The target is the bacterial small ribosomal subunit protein uS15.

Target sequence: MNINKQEIISEFSDKPNDTGSSKVQIAILTKKIELLTKHVQKFKKDTSSRRGLLLMIERRRKLLSYIKKKNIEVYSEILSKLGLRK

Starting binder sequence: SDADLEFMKLLMEEVEKYPDDIISPRIKRRLRKKYKRVKKMGSKIINKFIDVLPNILPGGSEEEHDKLADEFEAELEEAEANGNN

Backbone model:
């Protein structure tokens, strides 16, 4: 499972700060979750990948909650750009 | 299998914990009701529900969430009518 981190960093990277770094992390996690979801749906006996998927889902949730508390406008932007709202 | 059931449980717990503006309370209630029906059933339907939950977790509109739940409901009703599987 390979992800073009440079493309994600350039699309979501603003000047470095606490919320900008979290935006990039959430974007990377969203792509990783999408790819690993397809993998675990195909390879149902791969229990290590199932555990990895759960860990990434939890980490993204915690980062989203953190950003929501710190900067609601950035949170709204993240949800819109990644298609996570509605 | 017990492993499938545990994975489904953990995924459903994450669904419940995601912010309401990502997964609406109405969708959470809808999925919770399906989860309660599914956990009494066989591995085939459990694995089909496992396939649904991560597709809701990436996000999307409430309409997209309803579509996924509707598609699964048809399978769940068929499985219940034909007995557990």
């Amino acid at each position: 499972m390979n992800i073009n981190k440079q493309e994600i960093i350039s699309e979501f990277s603003d000047k470095p700060n606490d919320t900008g770094s979290s935006k990039v992390q959430i974007a990377i996690l969203t792509k990783k979750i999408e790819l690993l979801t397809k993998h675990v749906q195909k390879f149902k006996k791969d229990t290590s990948s199932r555990r990895g998927l759960l860990l990434m889902i939890e980490r993204r949730r915690k980062l989203l909650s953190y950003i929501k508390k710190k900067n609601i406008e950035v949170y709204s932007e993240i949800l819109s750009k990644l298609g996570l709202r509605k | 299998s017990d492993a499938d059931l545990e994975f489904m449980k953990l995924l459903m717990e994450e669904v419940e914990k995601y912010p309401d503006d990502i997964i609406s309370p109405r969708i959470k209630r809808r999925l919770r009701k399906k989860y309660k029906r599914v956990k009494k059933m066989g591995s085939k339907i459990i694995n089909k529900f496992i396939d649904v939950l991560p597709n809701i977790l990436p996000g999307g509109s409430e309409e997209e969430h309803d579509k996924l739940a509707d598609e699964f409901e048809a399978e769940l009703e068929e499985a219940e009518a034909n007995g557990n599987n």

All structures and binding changes described here are computed predictions, with no measurement to confirm them.

The first candidate makes the mutation E14Q in the starting binder, our initial template. E14, in helix 1, lies against the target's I57 and like-charged E58 and forms a salt bridge with its R61. Against the target, E14Q is predicted to make for an essentially unchanged binder. Glutamine keeps the packing and hydrogen-bonds to R61, so relief from repulsion may offset the lost salt bridge. The template keeps E14.

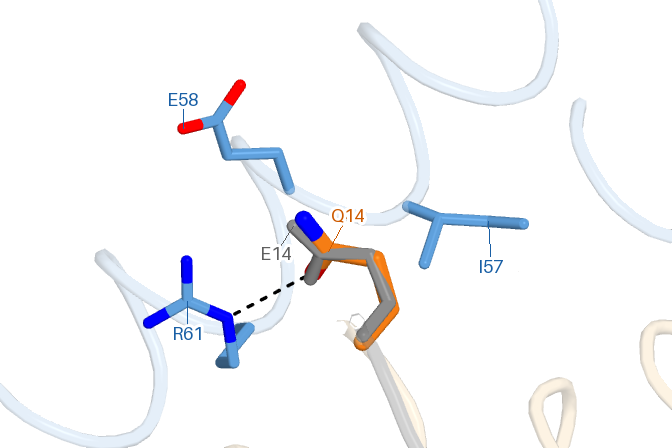
E14Q beside target I57, E58 and R61, with the old side chain in gray, the new one in orange and target residues in blue. Dashes in these pictures mark polar contacts in a single prediction; the discussion ignores those that don't recur across predictions.

F7W enlarges a helix 1 ring that rests on the target's R50 and L54. The predicted verdict is reduced binding. Tryptophan also reaches target L53, and contacts appear elsewhere, but binder L11 leaves target L54, and binder N47 loses target K44 and R50. The larger ring probably shifts the surrounding fit, and F7 stays.

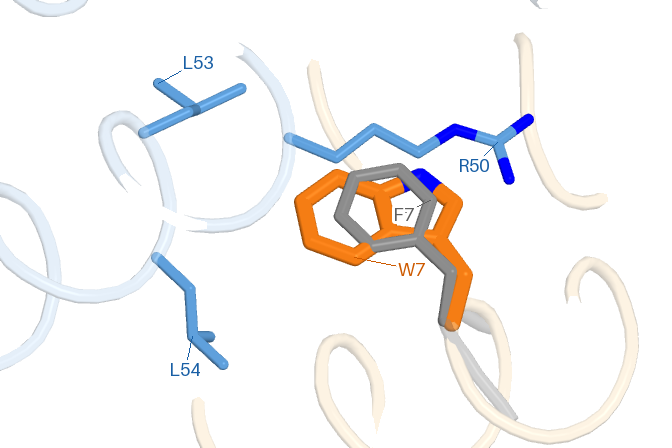
F7W with target R50, L53 and L54.

D4Y and F7Q together replace that ring and a helix 1 aspartate that forms a salt bridge with target R50. If we introduce both, we can expect looser binding. The tyrosine finds no stable partner and the glutamine touches only R50, which now pairs with binder D51. Losing either the acid or the ring's cover over target L54 could be responsible.

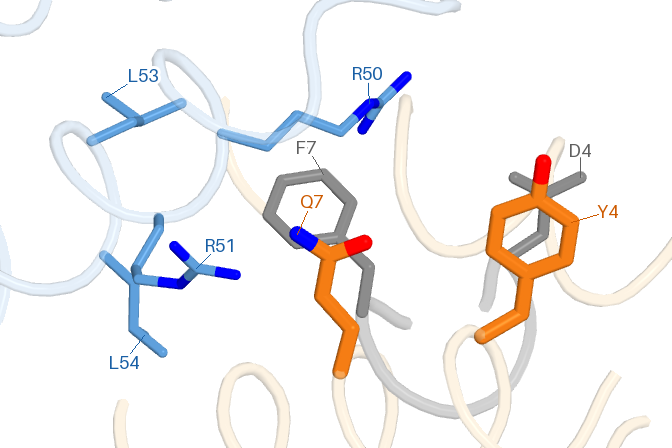
D4Y and F7Q near target R50, R51, L53 and L54.

The next candidate combines two loop mutations, D21R and S61K. D21 forms a salt bridge with target K68 and both touches and hydrogen-bonds to target Y75, while S61 grazes target R85 and K86. The pair makes for a far worse binder in the prediction. Both new side chains make only glancing contact, and the bonds to K68 and Y75 are gone. Adding positive charge beside a basic patch is a likely cause, though neither mutation is tested alone.

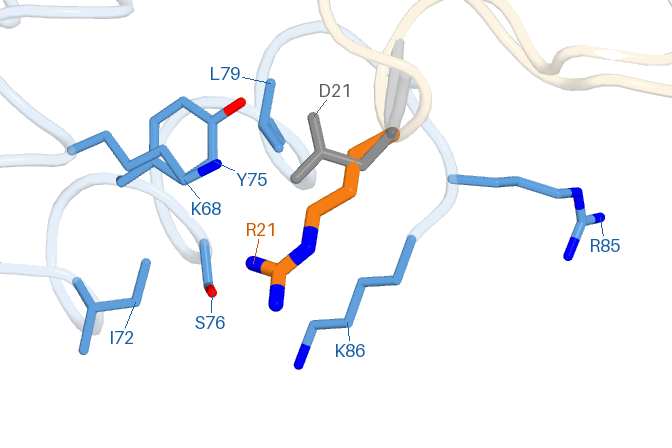
D21R among target residues including K68, Y75, R85 and K86.

L10Y and E14K both alter helix 1, where L10 touches target L54 and E14 meets target I57, E58 and R61. The computed verdict is greatly reduced binding. This candidate cannot be placed reliably on the target, so its contacts are unknown. Lysine may repel R61, or tyrosine may be too bulky for its site.

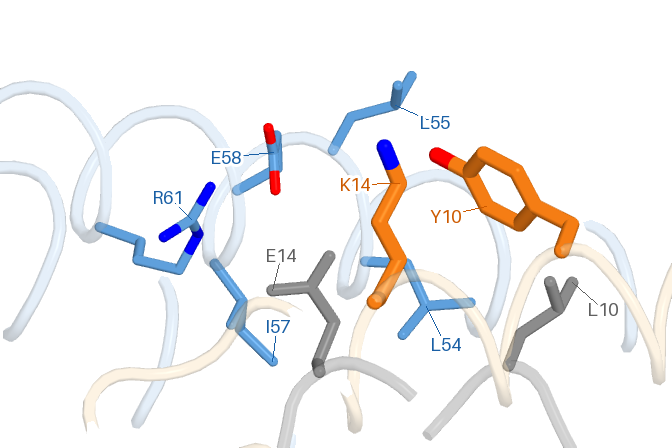
L10Y and E14K with target L54, I57, E58 and R61.

F7M replaces the ring over target R50 and L54, while K17L removes a helix 1 charge lying against the target's similarly positive R61. If we introduce the two, the prediction is much looser binding. No dependable bound arrangement emerges, leaving no contacts to show which mutation matters more.

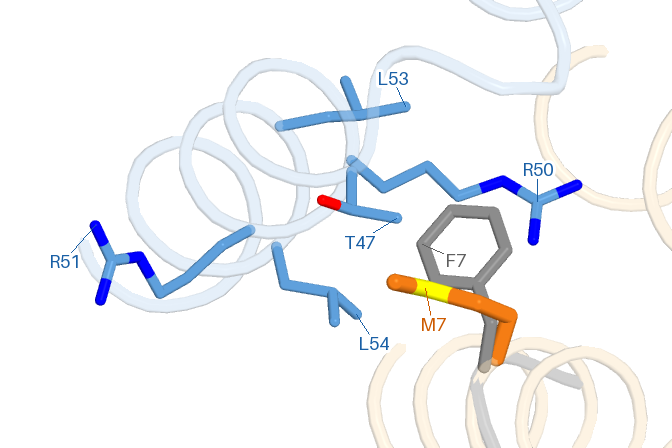
F7M, overlaid on the template's pose, near target R50, L53 and L54.

L11V shortens a helix 1 side chain that touches target L54, and P58Y replaces a helix 3 proline that only brushes target R60 and L84. Together they make for a far worse predicted binder. Again the binder's placement is uncertain. Lost reach from the valine or crowding by the tyrosine is possible, but both are guesses.

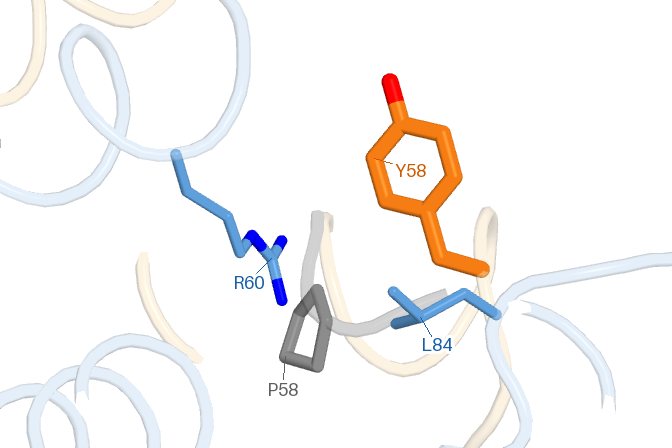
P58Y, overlaid on the template's pose, with target R60 and L84.

D4F changes only the aspartate that pairs with target R50. The verdict on D4F is sharply reduced binding in the model. The ring lies against target K44 and R50, but the salt bridge is gone, along with binder N47's hydrogen bond to R50 and some packing by binder Y18 and D51. This basic patch seems to suit an acid much better than an aromatic ring.

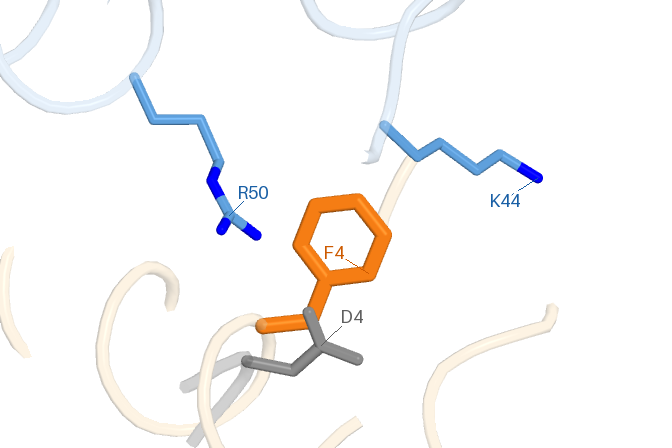
D4F beside target K44 and R50.

K17D reverses the charge of the lysine that lies against target R61. If we introduce it, what we expect to see is looser binding. Aspartate still touches R61 and removes the like-charge pairing, but it forms no salt bridge. The contacts do not explain the loss, although aspartate's poor fit to helices may contribute. The starting binder remains the template.

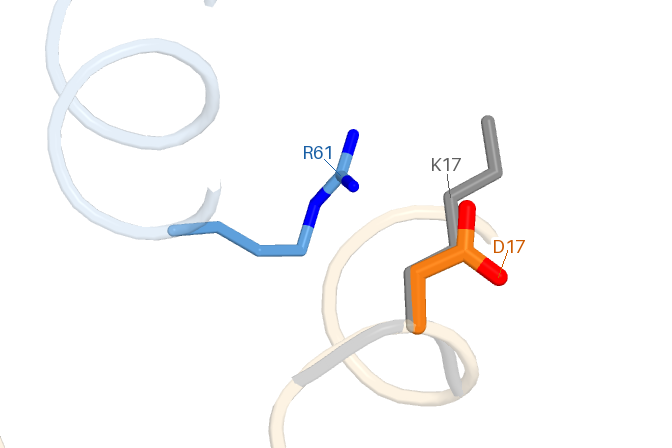
K17D next to target R61.

P58K puts a lysine in place of the helix 3 proline that skims target R60 and L84. Against the target, P58K is predicted to make for a better binder. The new residue makes a backbone hydrogen bond to R60, while binder D21 loses its packing against target Y75. Since the new bond uses the backbone, the gain may owe more to lifting proline's constraints than to adding a charge. This candidate becomes the template.

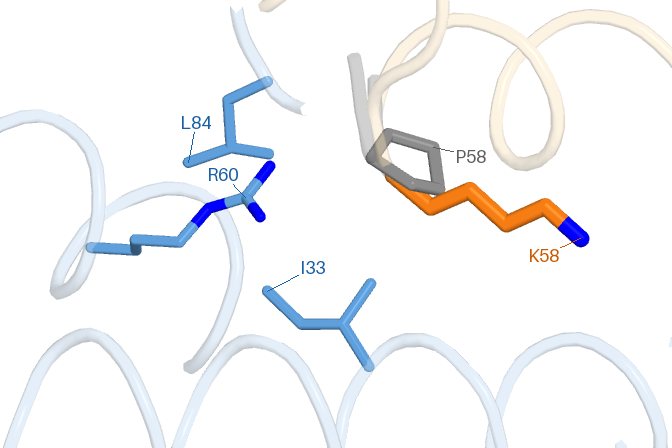
P58K with target I33, R60 and L84.

On that template come L10Q and P54I. Binder L10 touches target L54, and binder P54, in helix 3, sits against target T37 and L53. The predicted verdict is improved binding. Both new residues keep those partners. Elsewhere, binder D21 settles back against target Y75, binder K58 reaches target T37, and binder E62 meets target K86. Replacing another proline may let helix 3 seat better while preserving a nonpolar contact, but the effects of the two mutations cannot be separated. Both are carried forward.

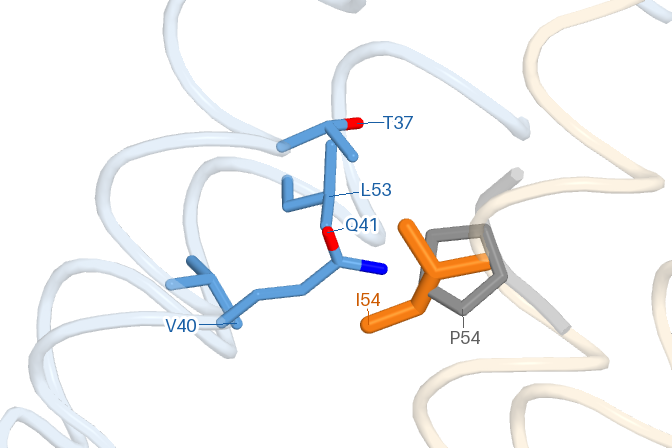
P54I with target T37, V40, Q41 and L53.

F7Y adds a hydroxyl to the ring that now contacts target V40, R50 and L54. If we introduce it, modelled binding holds about steady. Tyrosine stays against R50 and L54 and hydrogen-bonds to the R50 backbone, but it leaves V40, and binder L11 loses target L54. The gains and losses appear to cancel, and the template keeps F7.

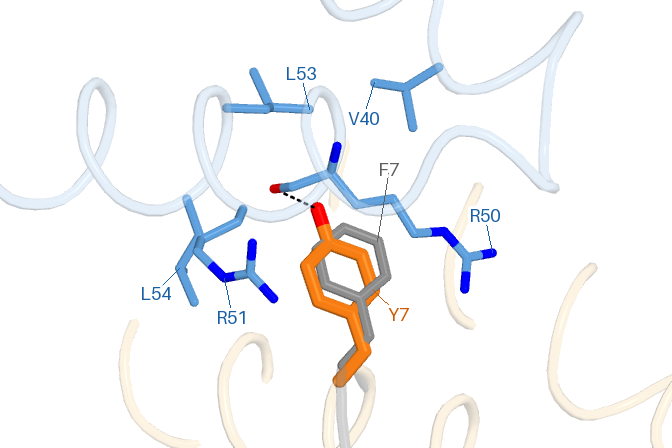
F7Y among target V40, R50, L53 and L54.

F7M is now paired with Y18E. F7 covers target V40, R50 and L54. Y18, in a binder loop, nestles against target I57, R60 and R61, hydrogen-bonding to R60 and to the backbone of the other two. The pair makes for a worse binder, as computed. Methionine loses V40, and glutamate trades the tyrosine's whole network for a salt bridge with R61. Binder E14 also slips off target I57 and E58. A charge pair is probably a poor substitute for so much packing, though F7M may share the blame.

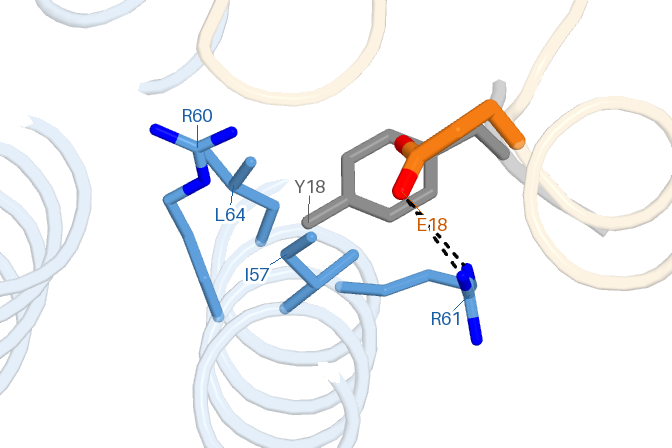
Y18E with target I57, R60, R61 and L64.

D20G removes a loop side chain that makes only marginal contact with target K86. The verdict is essentially unchanged predicted binding. Glycine is just as peripheral, and although binder Y18 and D21 lose some packing, the aspartate seems to contribute little. The mutation is not kept.

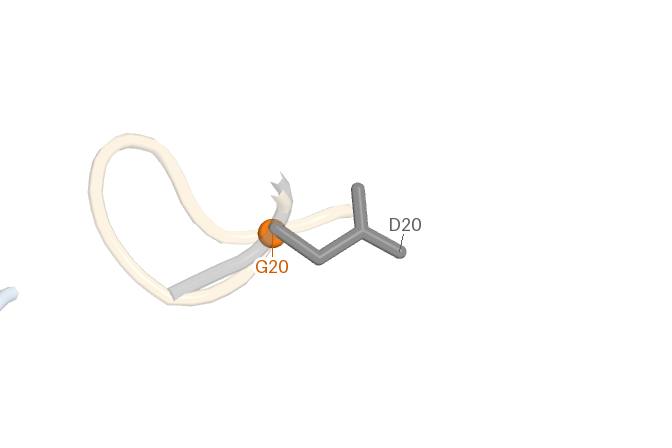
D20G, with no target residue near enough to be drawn.

I22V and E62D each shorten a side chain by one carbon. I22, in a loop, touches target L79 and L84, and E62, in helix 4, touches target K86. If we introduce both, we can expect roughly steady binding. Valine keeps L79 but loses L84, and aspartate still reaches K86, suggesting that this region tolerates modest trimming. The template stays as it is.

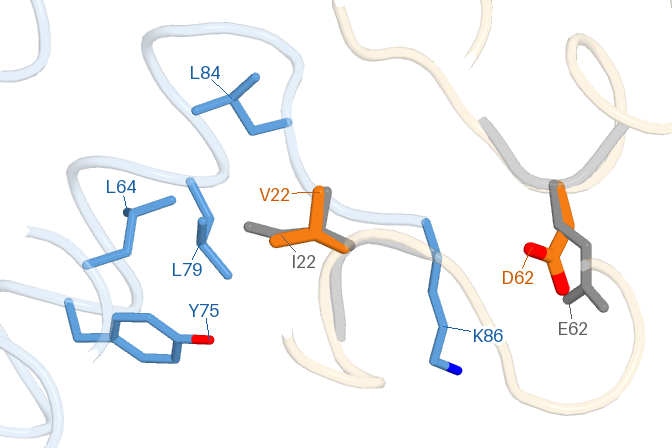
I22V and E62D near target L79, L84 and K86.

L57K places a charge in helix 3, where the leucine rests against target I57 and makes a backbone hydrogen bond to target R60. The mutation is predicted to make for a worse binder. Lysine preserves both interactions, but binder Y18 loses its packing against R60 and its bond to the backbone of target R61, and binder D21 loses a backbone bond with target K86. A positive charge so near the target's arginines may unsettle these neighbors.

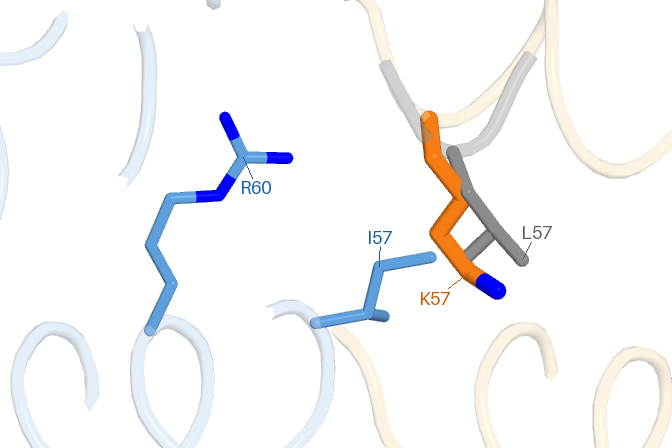
Binder mutation L57K beside target I57 and R60.

E14H replaces the glutamate that touches target I57 and E58 and pairs with target R61. The computed verdict is binding that is about unchanged. Histidine keeps the packing with neither the salt bridge nor the like-charge pairing. As with glutamine, this suggests that the glutamate's charge brings little net benefit. The template retains E14.

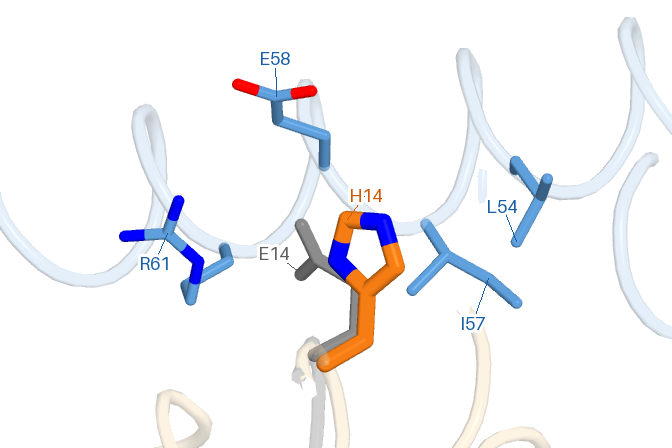
E14H with target L54, I57, E58 and R61.

D4E lengthens the acid paired with target R50, and F7Y accompanies it at the ring over target V40, R50 and L54. If we introduce both, predicted binding stays about level. Glutamate only grazes R50, while tyrosine again bonds to that residue's backbone. The salt bridge thus seems dispensable in this setting, perhaps because a negative charge remains nearby. Neither mutation is adopted.

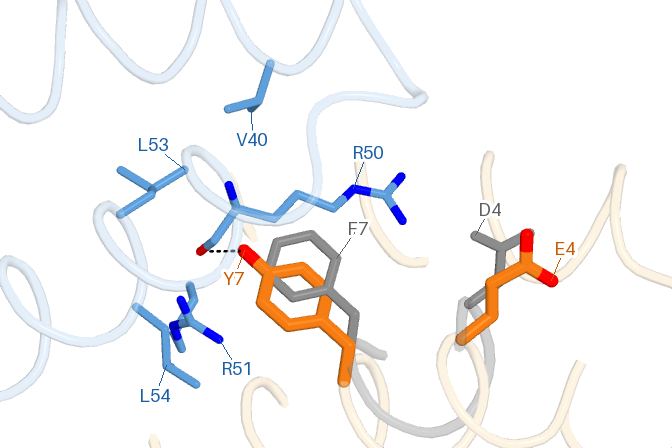
D4E and F7Y near target V40, R50, L53 and L54.

The best design overall carries L10Q, P54I and P58K. It is predicted to bind far better than the starting binder, and its interface is modelled with confidence.

Final binder sequence: SDADLEFMKQLMEEVEKYPDDIISPRIKRRLRKKYKRVKKMGSKIINKFIDVLINILKGGSEEEHDKLADEFEAELEEAEANGNN

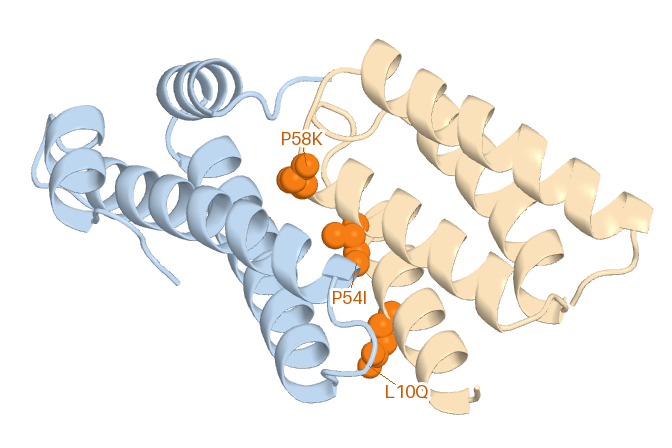
The whole final complex, with the target in pale blue, the binder in pale orange and the side chains of L10Q, P54I and P58K as orange spheres.

The predictions favor a binder whose helix 3 has no proline at position 58 and probably none at 54. Lysine at 58 allows a backbone hydrogen bond to target R60, and it is the only gain traced to a single mutation. Isoleucine at 54, favored together with glutamine at 10, covers target T37 and L53. Position 57 does better with leucine than with lysine. On the same helix, N47, D51 and N55 make polar contacts around target Q41, K44 and R50, though no candidate tests them.

Along helix 1 and the following loop, the predictions favor an acid at position 4 near target R50, and phenylalanine or tyrosine at 7 over target L54. Position 14 accepts glutamate, glutamine or histidine. Evidence from paired mutations also supports keeping tyrosine at 18 against target I57, R60 and R61, and aspartate at 21 beside target K68 and Y75. Binder positions 20, 22 and 62 tolerate smaller side chains without benefiting from them.

The predictions disfavor an aromatic ring at binder position 4, tryptophan at 7 and aspartate at 17. Less certainly, they also disfavor turning the acids at 14 and 21 into bases. Overall, they favor nonpolar side chains of fitting size on the target's exposed leucines and isoleucine, with acids and hydrogen-bonding groups placed to meet the basic residues around them.